The binder covers the edge of a β-sheet and parts of the neighbouring helices on a NifB/NifX family molybdenum-iron cluster-binding protein from Methanomicrobiaceae, a surface mixing charged and hydrophobic side chains. All structures and outcomes here are model predictions, and experiments might show something different.

Target, possibly one domain of the protein: MKIAVAKDENIVAEHFGHCHQYALFTVENNQIIEEKLLDAPEHAPGVIPKFLSENGANVVLAGGMGQGAISLFNEMGITVYLGVCGTIEEAIQKYIDGSLVSGQNVCDH

Starting antibody Fv: VH: EVQLVQSGGGLVQPGRSLRLSCTASGFTFSDYKMSWVRQAPGKGLEWVGFIRTKFVRYTTEYAASVKGRFTISRDDSKSIAYLQMNSLKTEDTAVYYCTRETDTKSYWGQGTLVTVSS VL: DVVMTQSPLSLPVTPGEPASISCRSSQSLVNNNGKTYLDWYLQKPGQSPQLLIYLASNRASGVPDRFSGSGSGTDFTLKISRVEAEDVGVYYCMQNLHNSRITFGPGTKVDIK

Predicted complex (target, then binder):
Amino acid sequence: MKIAVAKDENIVAEHFGHCHQYALFTVENNQIIEEKLLDAPEHAPGVIPKFLSENGANVVLAGGMGQGAISLFNEMGITVYLGVCGTIEEAIQKYIDGSLVSGQNVCDH
Amino acid sequence: EVQLVQSGGGLVQPGRSLRLSCTASGFTFSDYKMSWVRQAPGKGLEWVGFIRTKFVRYTTEYAASVKGRFTISRDDSKSIAYLQMNSLKTEDTAVYYCTRETDTKSYWGQGTLVTVSS
Amino acid sequence: DVVMTQSPLSLPVTPGEPASISCRSSQSLVNNNGKTYLDWYLQKPGQSPQLLIYLASNRASGVPDRFSGSGSGTDFTLKISRVEAEDVGVYYCMQNLHNSRITFGPGTKVDIK
Repeated sequence: MKIAVAKDENIVAEHFGHCHQYALFTVENNQIIEEKLLDAPEHAPGVIPKFLSENGANVVLAGGMGQGAISLFNEMGITVYLGVCGTIEEAIQKYIDGSLVSGQNVCDH
Repeated sequence: EVQLVQSGGGLVQPGRSLRLSCTASGFTFSDYKMSWVRQAPGKGLEWVGFIRTKFVRYTTEYAASVKGRFTISRDDSKSIAYLQMNSLKTEDTAVYYCTRETDTKSYWGQGTLVTVSS
Repeated sequence: DVVMTQSPLSLPVTPGEPASISCRSSQSLVNNNGKTYLDWYLQKPGQSPQLLIYLASNRASGVPDRFSGSGSGTDFTLKISRVEAEDVGVYYCMQNLHNSRITFGPGTKVDIK
């Protein structure tokens, strides 16, 4: 299973589509077995959801994202967690432990 | 500007040990896997190994030619990657590069010469 | 380990002419994500290697558009549409398919005739 986290330095990015990087974690048996840092492609409508899908993401963690991106992820069968705050380390650990709760979308463009 | 500044190296006898250092600046060092690549005089590039981030518990991988003799480590608080070379052989004579790689970018240090000779 | 080969190993060129370098891998470099993990590096005389092409066909930042990469599976090509004097050096292909054991091709030395 692969989990993409919208990245702003060491914290989860508030805006899914405005960050420069995504951290892609491969998790097996509740353990991170691999990590990649993905540079965001140039901004255009629909580009980021396709980019993360092509990199094998099954789950996306972010503070917020626009409704167009949410709809594209849903069509791709990719689970989205919104309202995710704090460090990337905290967020990915909560996801693996099953304690991460999808919250209110902090971005409504 | 990403910079990788290397130090260490020199002439050592076979069977001895040497530690190379690679000091990083211009990026958040703790976020990146760090690699070592070597090049024997007049020869091609050979991957030596890498060390992963804290997220993957600093796990390492090594080329078969150095596994068991070389150890890669890092100090994230100092932004330094290390290559500890033990039981050196004459075939380990090379310029050693540290690198920071992602799928789309690659940054290399200036290289450090290690000469293993009696 | 994935074995990488290159052809030719030495390539004398005339400035202004095209050049082509082949790379072959012992197994497919296409990952489960559909991407092809084949990179091209140039090492100019006296310099550290520099990335030219990543993921088989994408030019790295700052690389002139006379460089292009193509291929998939096990067969790859680097083309220089019009060779310039600054293009001399050794060209390496590299695989990183599994993010565990990286291998380079033997290199192709490009030199002016």

Numbering is sequential along each chain, not by an antibody scheme. Binder residues are marked VH or VL; unmarked residues are the target's. Each round modifies the incumbent, the best design so far, and substitutions are carried forward only where stated.

Problem: Indicate whether VL asparagine 99 to leucine raises, lowers or preserves predicted binding.

Solution: It lowers it sharply. VL Asn99, in CDR-L3, hydrogen-bonds to Glu34, which leucine cannot do. That loss may matter in this setting, but the variant cannot be placed reliably enough to tell.

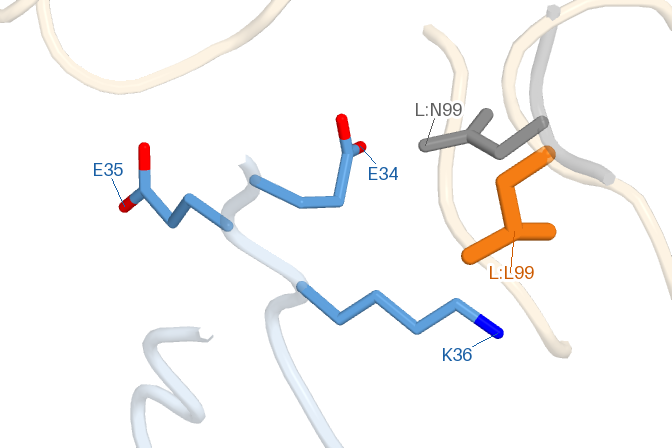
VL asparagine 99 to leucine, overlaid on the earlier pose near Glu34 and Lys36, with the old side chain gray, the new orange and target residues blue. These views use one predicted model apiece and draw its polar contacts as dashes; the description keeps to bonds found in a majority of the models.

Problem: With VH aspartate 31 to leucine and VH arginine 52 to leucine, is the binder predicted to hold on as well as before?

Solution: No, far less well. VH Asp31 in CDR-H1 forms a salt bridge with Lys7, and VH Arg52 in CDR-H2 forms one with Glu34. Leucine can make neither, plausibly explaining why the pose becomes uncertain, though the two losses cannot be separated.

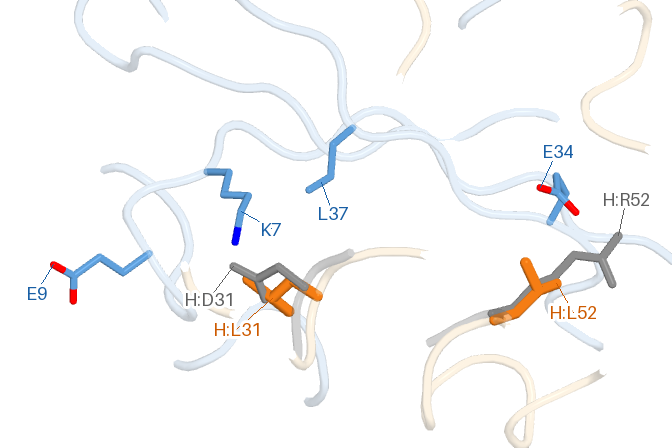
VH aspartate 31 and arginine 52 to leucine, overlaid on the earlier pose near Lys7 and Glu34.

Problem: How does VL tyrosine 37 to tryptophan stack up against the incumbent on predicted binding?

Solution: Ahead of it, becoming the new incumbent. This CDR-L1 position trades a hydrogen bond to Lys36 for packing against it. VH Arg52 settles against Glu34 and VH Thr102 gains a hydrogen bond and packing with Asp39, while VH Asp103 loses its salt bridge to Lys36. The benefit may come from this wider rearrangement.

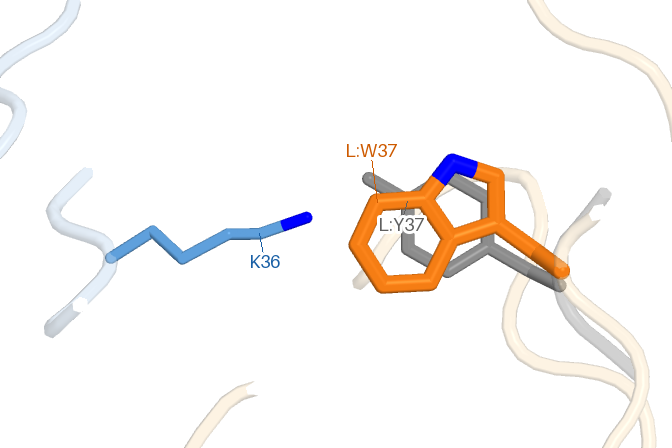
VL tyrosine 37 to tryptophan beside Lys36.

Problem: Is a gain, a loss or no change expected from VH aspartate 103 to asparagine with VL lysine 35 to leucine?

Solution: A gain, and both join the incumbent. VH Asp103, in CDR-H3, rests against Leu38 and hydrogen-bonds to the Asp39 backbone, close to that residue's negative charge. Asparagine keeps both contacts without the repulsion. In CDR-L1, VL Lys35 only grazes Phe51, Glu54 and Asn55, whereas leucine nestles against Asn55. Either substitution, or both, could be responsible.

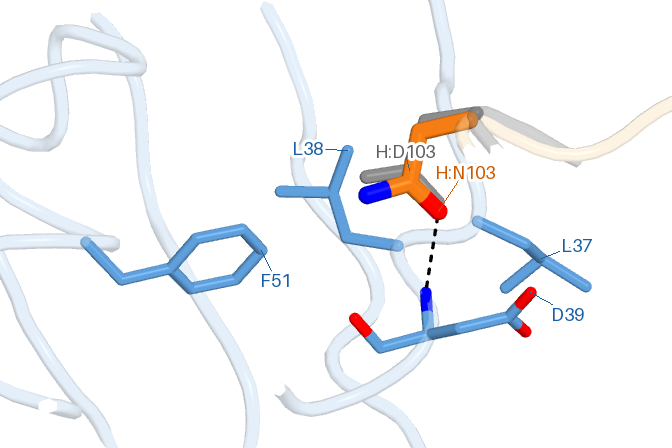
VH aspartate 103 to asparagine near Leu38 and Asp39.

Problem: Does the variant with VH lysine 105 to tyrosine and VL leucine 35 to isoleucine hold on more tightly?

Solution: Seemingly not; its predicted grip loosens greatly, leaving no dependable pose. VH Lys105 only brushes Asp39, but its positive charge may still help there. Isoleucine branches nearer the backbone than leucine and might fit less well against Asn55.

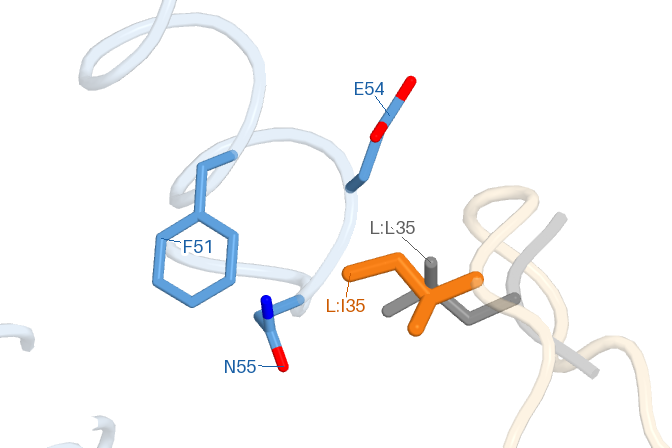
VL leucine 35 to isoleucine near Phe51, Glu54 and Asn55.

Problem: Indicate whether VH arginine 57 to glutamine with VL asparagine 99 to phenylalanine raises, lowers or preserves predicted binding.

Solution: The pair lowers it steeply. VH Arg57 lies against Gln31 and hydrogen-bonds to the Ile32 backbone, which the shorter glutamine may not reach. VL Asn99 now only skims Glu34 and Lys36, and a ring could crowd them. The new contacts are unresolved.

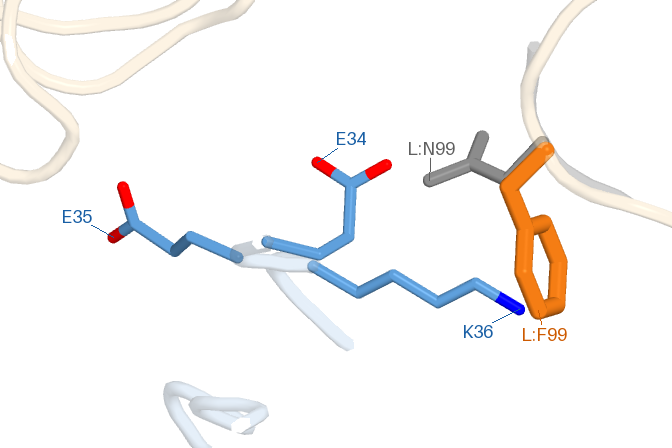
VL asparagine 99 to phenylalanine, overlaid on the earlier pose near Glu34 and Lys36.

Problem: With VH threonine 102 to isoleucine and VL asparagine 31 to tryptophan, is the binder expected to hold on as well?

Solution: No, much less well, and its placement is unclear. Isoleucine lacks the hydroxyl that lets VH Thr102 hydrogen-bond beside Asp39. VL Asn31 has no consistent target contact, although a bulky tryptophan could disturb CDR-L1.

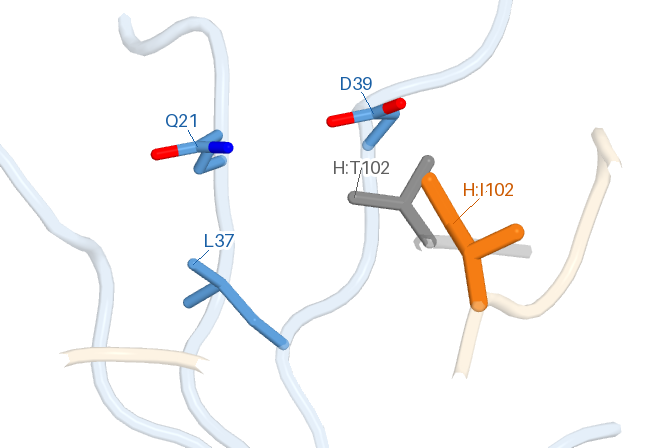
VH threonine 102 to isoleucine near Leu37 and Asp39.

Problem: How does VH asparagine 103 to lysine with VH lysine 105 to isoleucine compare with the incumbent on predicted binding?

Solution: Far behind it, with no trustworthy pose. Moving the positive charge along CDR-H3 gives up the compact VH Asn103 against Leu38 and the Asp39 backbone. A long lysine may fit poorly there, and isoleucine offers Asp39 no attraction.

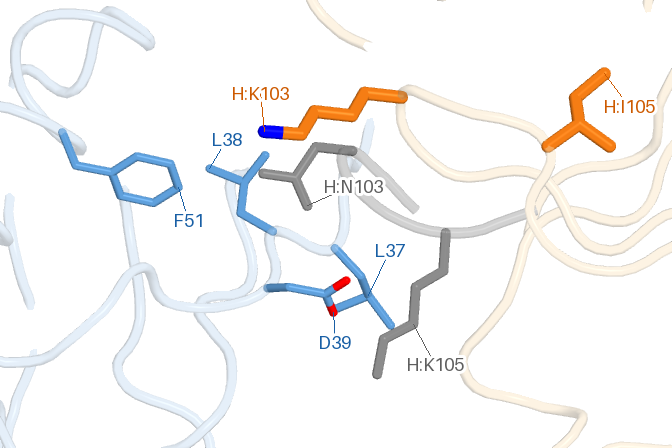
VH asparagine 103 to lysine and lysine 105 to isoleucine, overlaid on the earlier pose near Leu38 and Asp39.

Problem: Is a gain, a loss or no change expected from VH phenylalanine 55 to leucine with VH arginine 57 to leucine?

Solution: A large loss. VH Phe55 sits between sheet and helix, touching Phe25, Glu35, Ile88, Glu89 and Ile92. Leucine would fill that site differently, while the other substitution removes the arginine that bonds to the Ile32 backbone. The uncertain structure cannot show which matters more.

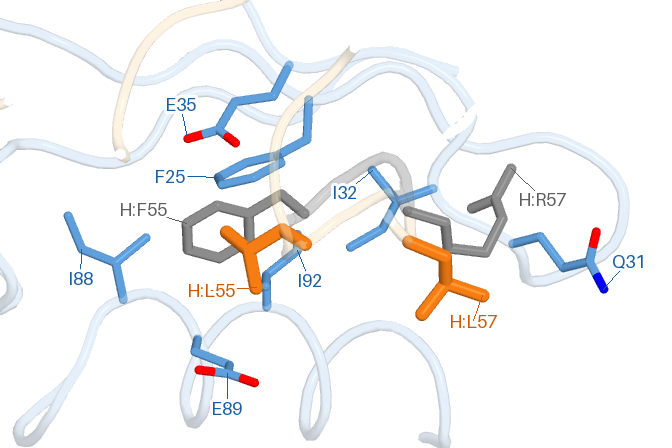
VH phenylalanine 55 and arginine 57 to leucine near Phe25, Gln31, Ile32 and Ile92.

Problem: Does the variant with VH threonine 102 to serine and VL leucine 35 to asparagine hold on more tightly?

Solution: Seemingly not; its modelled grip is much looser. Serine keeps a hydroxyl yet loses the hydrogen bond and close packing with Asp39, suggesting that threonine's methyl helps position it. VL Asn35 exchanges packing against Asn55 for a hydrogen bond to the Glu54 backbone, which does not rescue the pair.

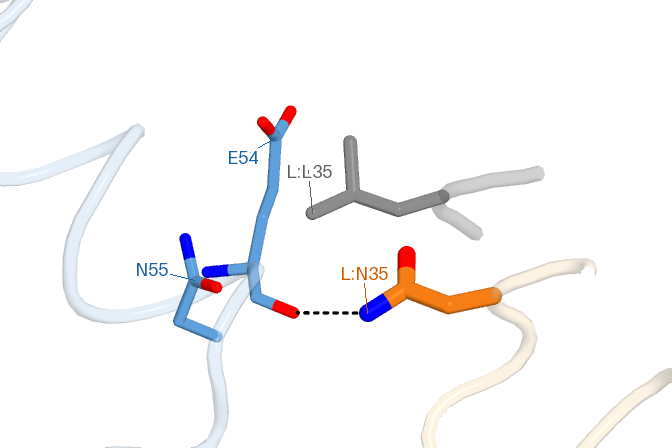
VL leucine 35 to asparagine beside Glu54 and Asn55.

Problem: Indicate whether VH phenylalanine 55 to isoleucine raises, lowers or preserves predicted binding.

Solution: It roughly preserves it, and the incumbent stays. Isoleucine keeps Phe25, Glu35 and Glu89, gives up Ile88 and Ile92, and picks up Ile32. An aromatic ring is apparently not essential in this largely hydrophobic site.

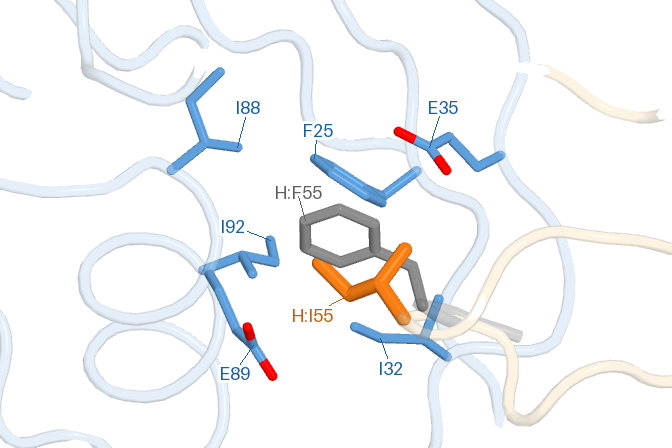
VH phenylalanine 55 to isoleucine among Phe25, Ile32, Ile88 and Ile92.

Problem: With VH asparagine 103 to glycine and VL leucine 35 to aspartate, is the binder predicted to hold on as well?

Solution: No, it holds on far worse and finds no convincing pose. Glycine removes the side chain beside Leu38 and may loosen CDR-H3. Aspartate replaces the leucine against Asn55 with a charge that Glu54 could repel.

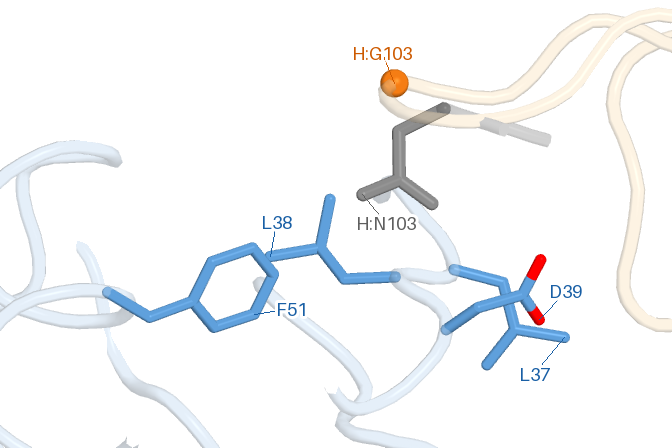
VH asparagine 103 to glycine near Leu38 and Asp39.

Problem: How does VH arginine 57 to phenylalanine with VH asparagine 103 to lysine stack up on predicted binding?

Solution: Far behind the incumbent. Both original residues hydrogen-bond to target backbone, at Ile32 and Asp39 respectively. A phenyl ring cannot do so, and lysine may be too long, but the structure is too uncertain to confirm either explanation.

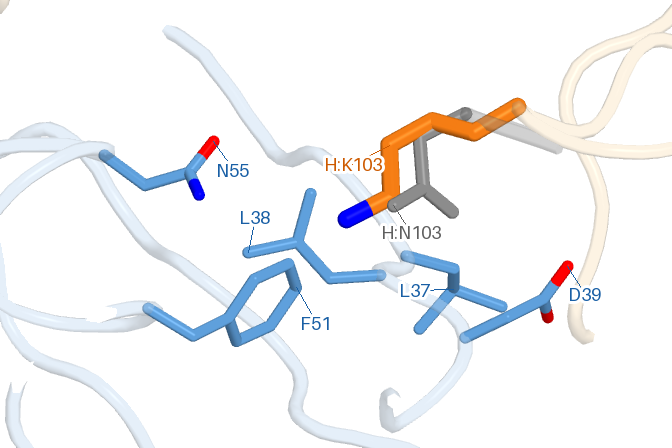
VH asparagine 103 to lysine, overlaid on the earlier pose near Leu38 and Asp39.

Problem: Is a gain, a loss or no change expected from VH lysine 33 to leucine with VH valine 56 to leucine?

Solution: A heavy loss, with the pose left in doubt. VH Lys33 makes only glancing contact with Glu34, but offers a complementary charge. VH Val56 lies along the strand from Ile32 to Glu35, where a larger residue may not fit.

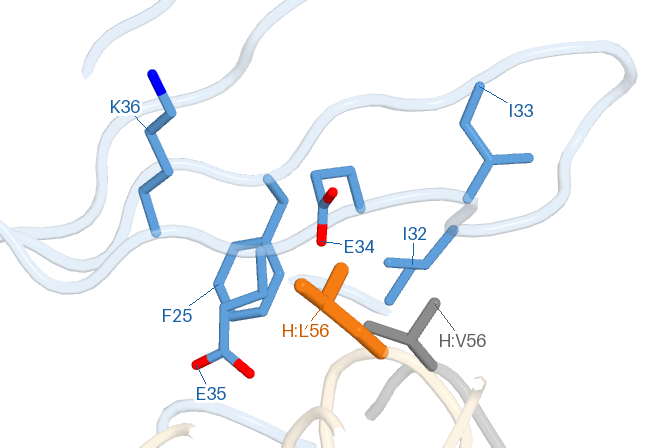
VH valine 56 to leucine, overlaid on the earlier pose beside Ile32 to Glu35.

Problem: Does the variant with VH phenylalanine 55 to glutamine and VH valine 56 to alanine hold on more tightly?

Solution: Seemingly not; its computed grip weakens drastically. Glutamine would bring a polar amide among Phe25, Ile88 and Ile92, and alanine would cover less of the strand. Lost hydrophobic contact is a likely cause, though no reliable pose emerges.

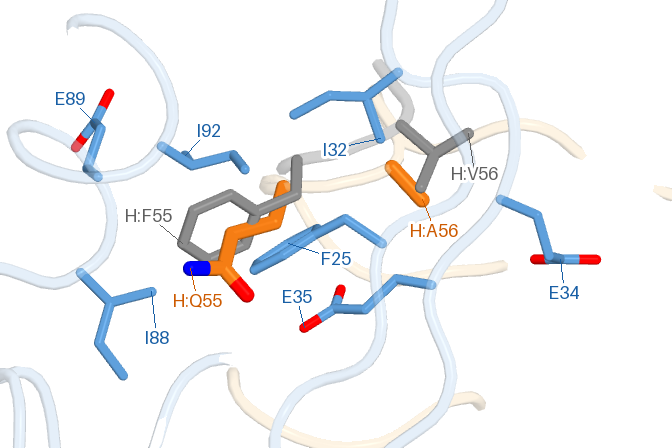
VH phenylalanine 55 to glutamine and valine 56 to alanine, overlaid on the earlier pose near Phe25, Ile32 and Ile92.

Problem: Indicate whether VL tryptophan 37 to glutamate raises, lowers or preserves predicted binding.

Solution: It raises it, and glutamate enters the incumbent. By now the tryptophan scarcely meets Lys36, and the same is true of glutamate, while VL Asn33 gains contact with Gly56. Attraction to the positive Lys36 may help, but the contacts alone do not explain the gain.

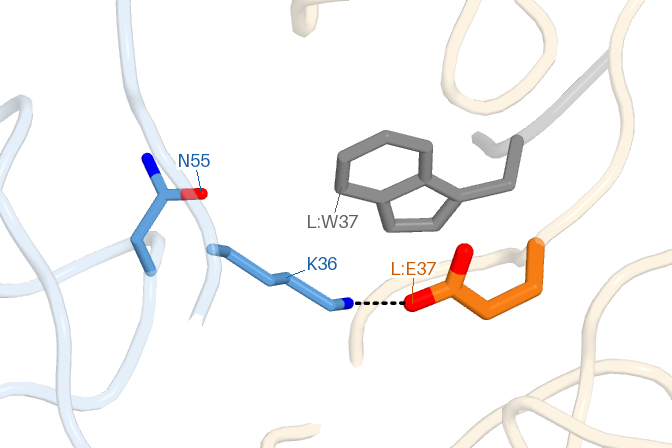
VL tryptophan 37 to glutamate near Lys36 and Asn55.

Problem: With VH tyrosine 32 to glycine and VL asparagine 99 to leucine, is the binder predicted to hold on as well?

Solution: Yes, and even better, so both are kept. Glycine gives up the tyrosine's hydrogen bond to Gln21 and packing against Leu37. VL Leu99 rests against Glu34, as the asparagine does by this stage. VH Asp31 closes on Lys7, VH Lys33 meets Glu35, and the VH Thr53 backbone hydrogen-bonds to Glu35. Packing is lost between VH Arg52 and Glu34, VH Phe55 and Glu35, and VL Asn33 and Gly56.

Removing the ring may let the VH loops reseat, but neither substitution is isolated here. The same leucine does badly in the first round, where it displaces a hydrogen bond, so its effect seems to depend on its surroundings.

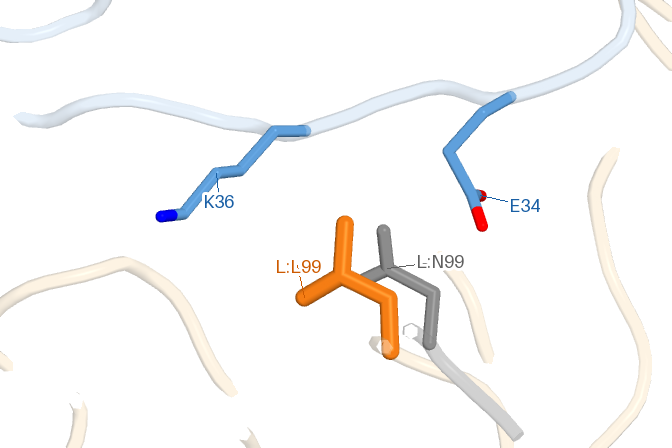
VL asparagine 99 to leucine beside Glu34 and Lys36.

This last incumbent is the best design overall, with a confidently modelled interface and far better predicted binding than the start. It carries VH Gly32 and Asn103, and VL Leu35, Glu37 and Leu99.

Final sequence: VH: EVQLVQSGGGLVQPGRSLRLSCTASGFTFSDGKMSWVRQAPGKGLEWVGFIRTKFVRYTTEYAASVKGRFTISRDDSKSIAYLQMNSLKTEDTAVYYCTRETNTKSYWGQGTLVTVSS VL: DVVMTQSPLSLPVTPGEPASISCRSSQSLVNNNGLTELDWYLQKPGQSPQLLIYLASNRASGVPDRFSGSGSGTDFTLKISRVEAEDVGVYYCMQNLHLSRITFGPGTKVDIK

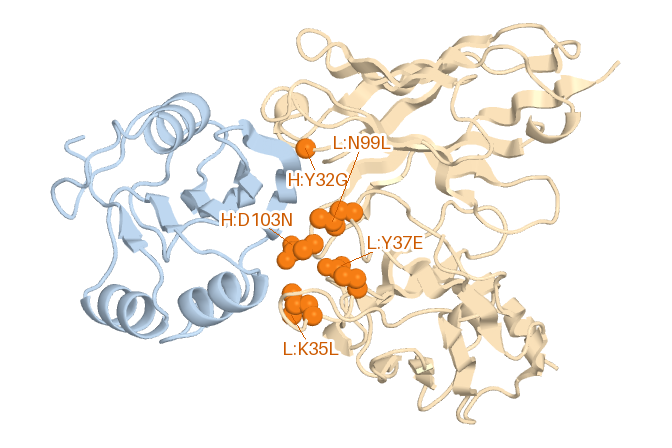
The final complex, with the target pale blue, the binder pale orange and side chains that differ from the start as orange spheres.

The predictions favor a binder that follows the target from Gln31 to Asp39 and complements its charges. The final model has salt bridges from VH Asp31 to Lys7, VH Lys33 and Arg52 to Glu34, VL Glu37 to Lys36, and VH Lys105 to Asp39. Compact, neutral polar residues supply hydrogen bonds: VH Thr53 at Glu35, and VH Thr102, Asn103 and Thr104 around Asp39. VH Arg57 reaches the Ile32 backbone.

Hydrophobic side chains are favored at VH 55, where phenylalanine or isoleucine meets Phe25, at VH 56, where valine lines the strand, and at VL 35, where leucine covers Glu54 and Asn55. The models argue against stripping out salt bridges, putting an acid beside Asp39, or resizing VH 56, 102 and 103. Those cautions rest on paired substitutions, so each is tentative for any single position.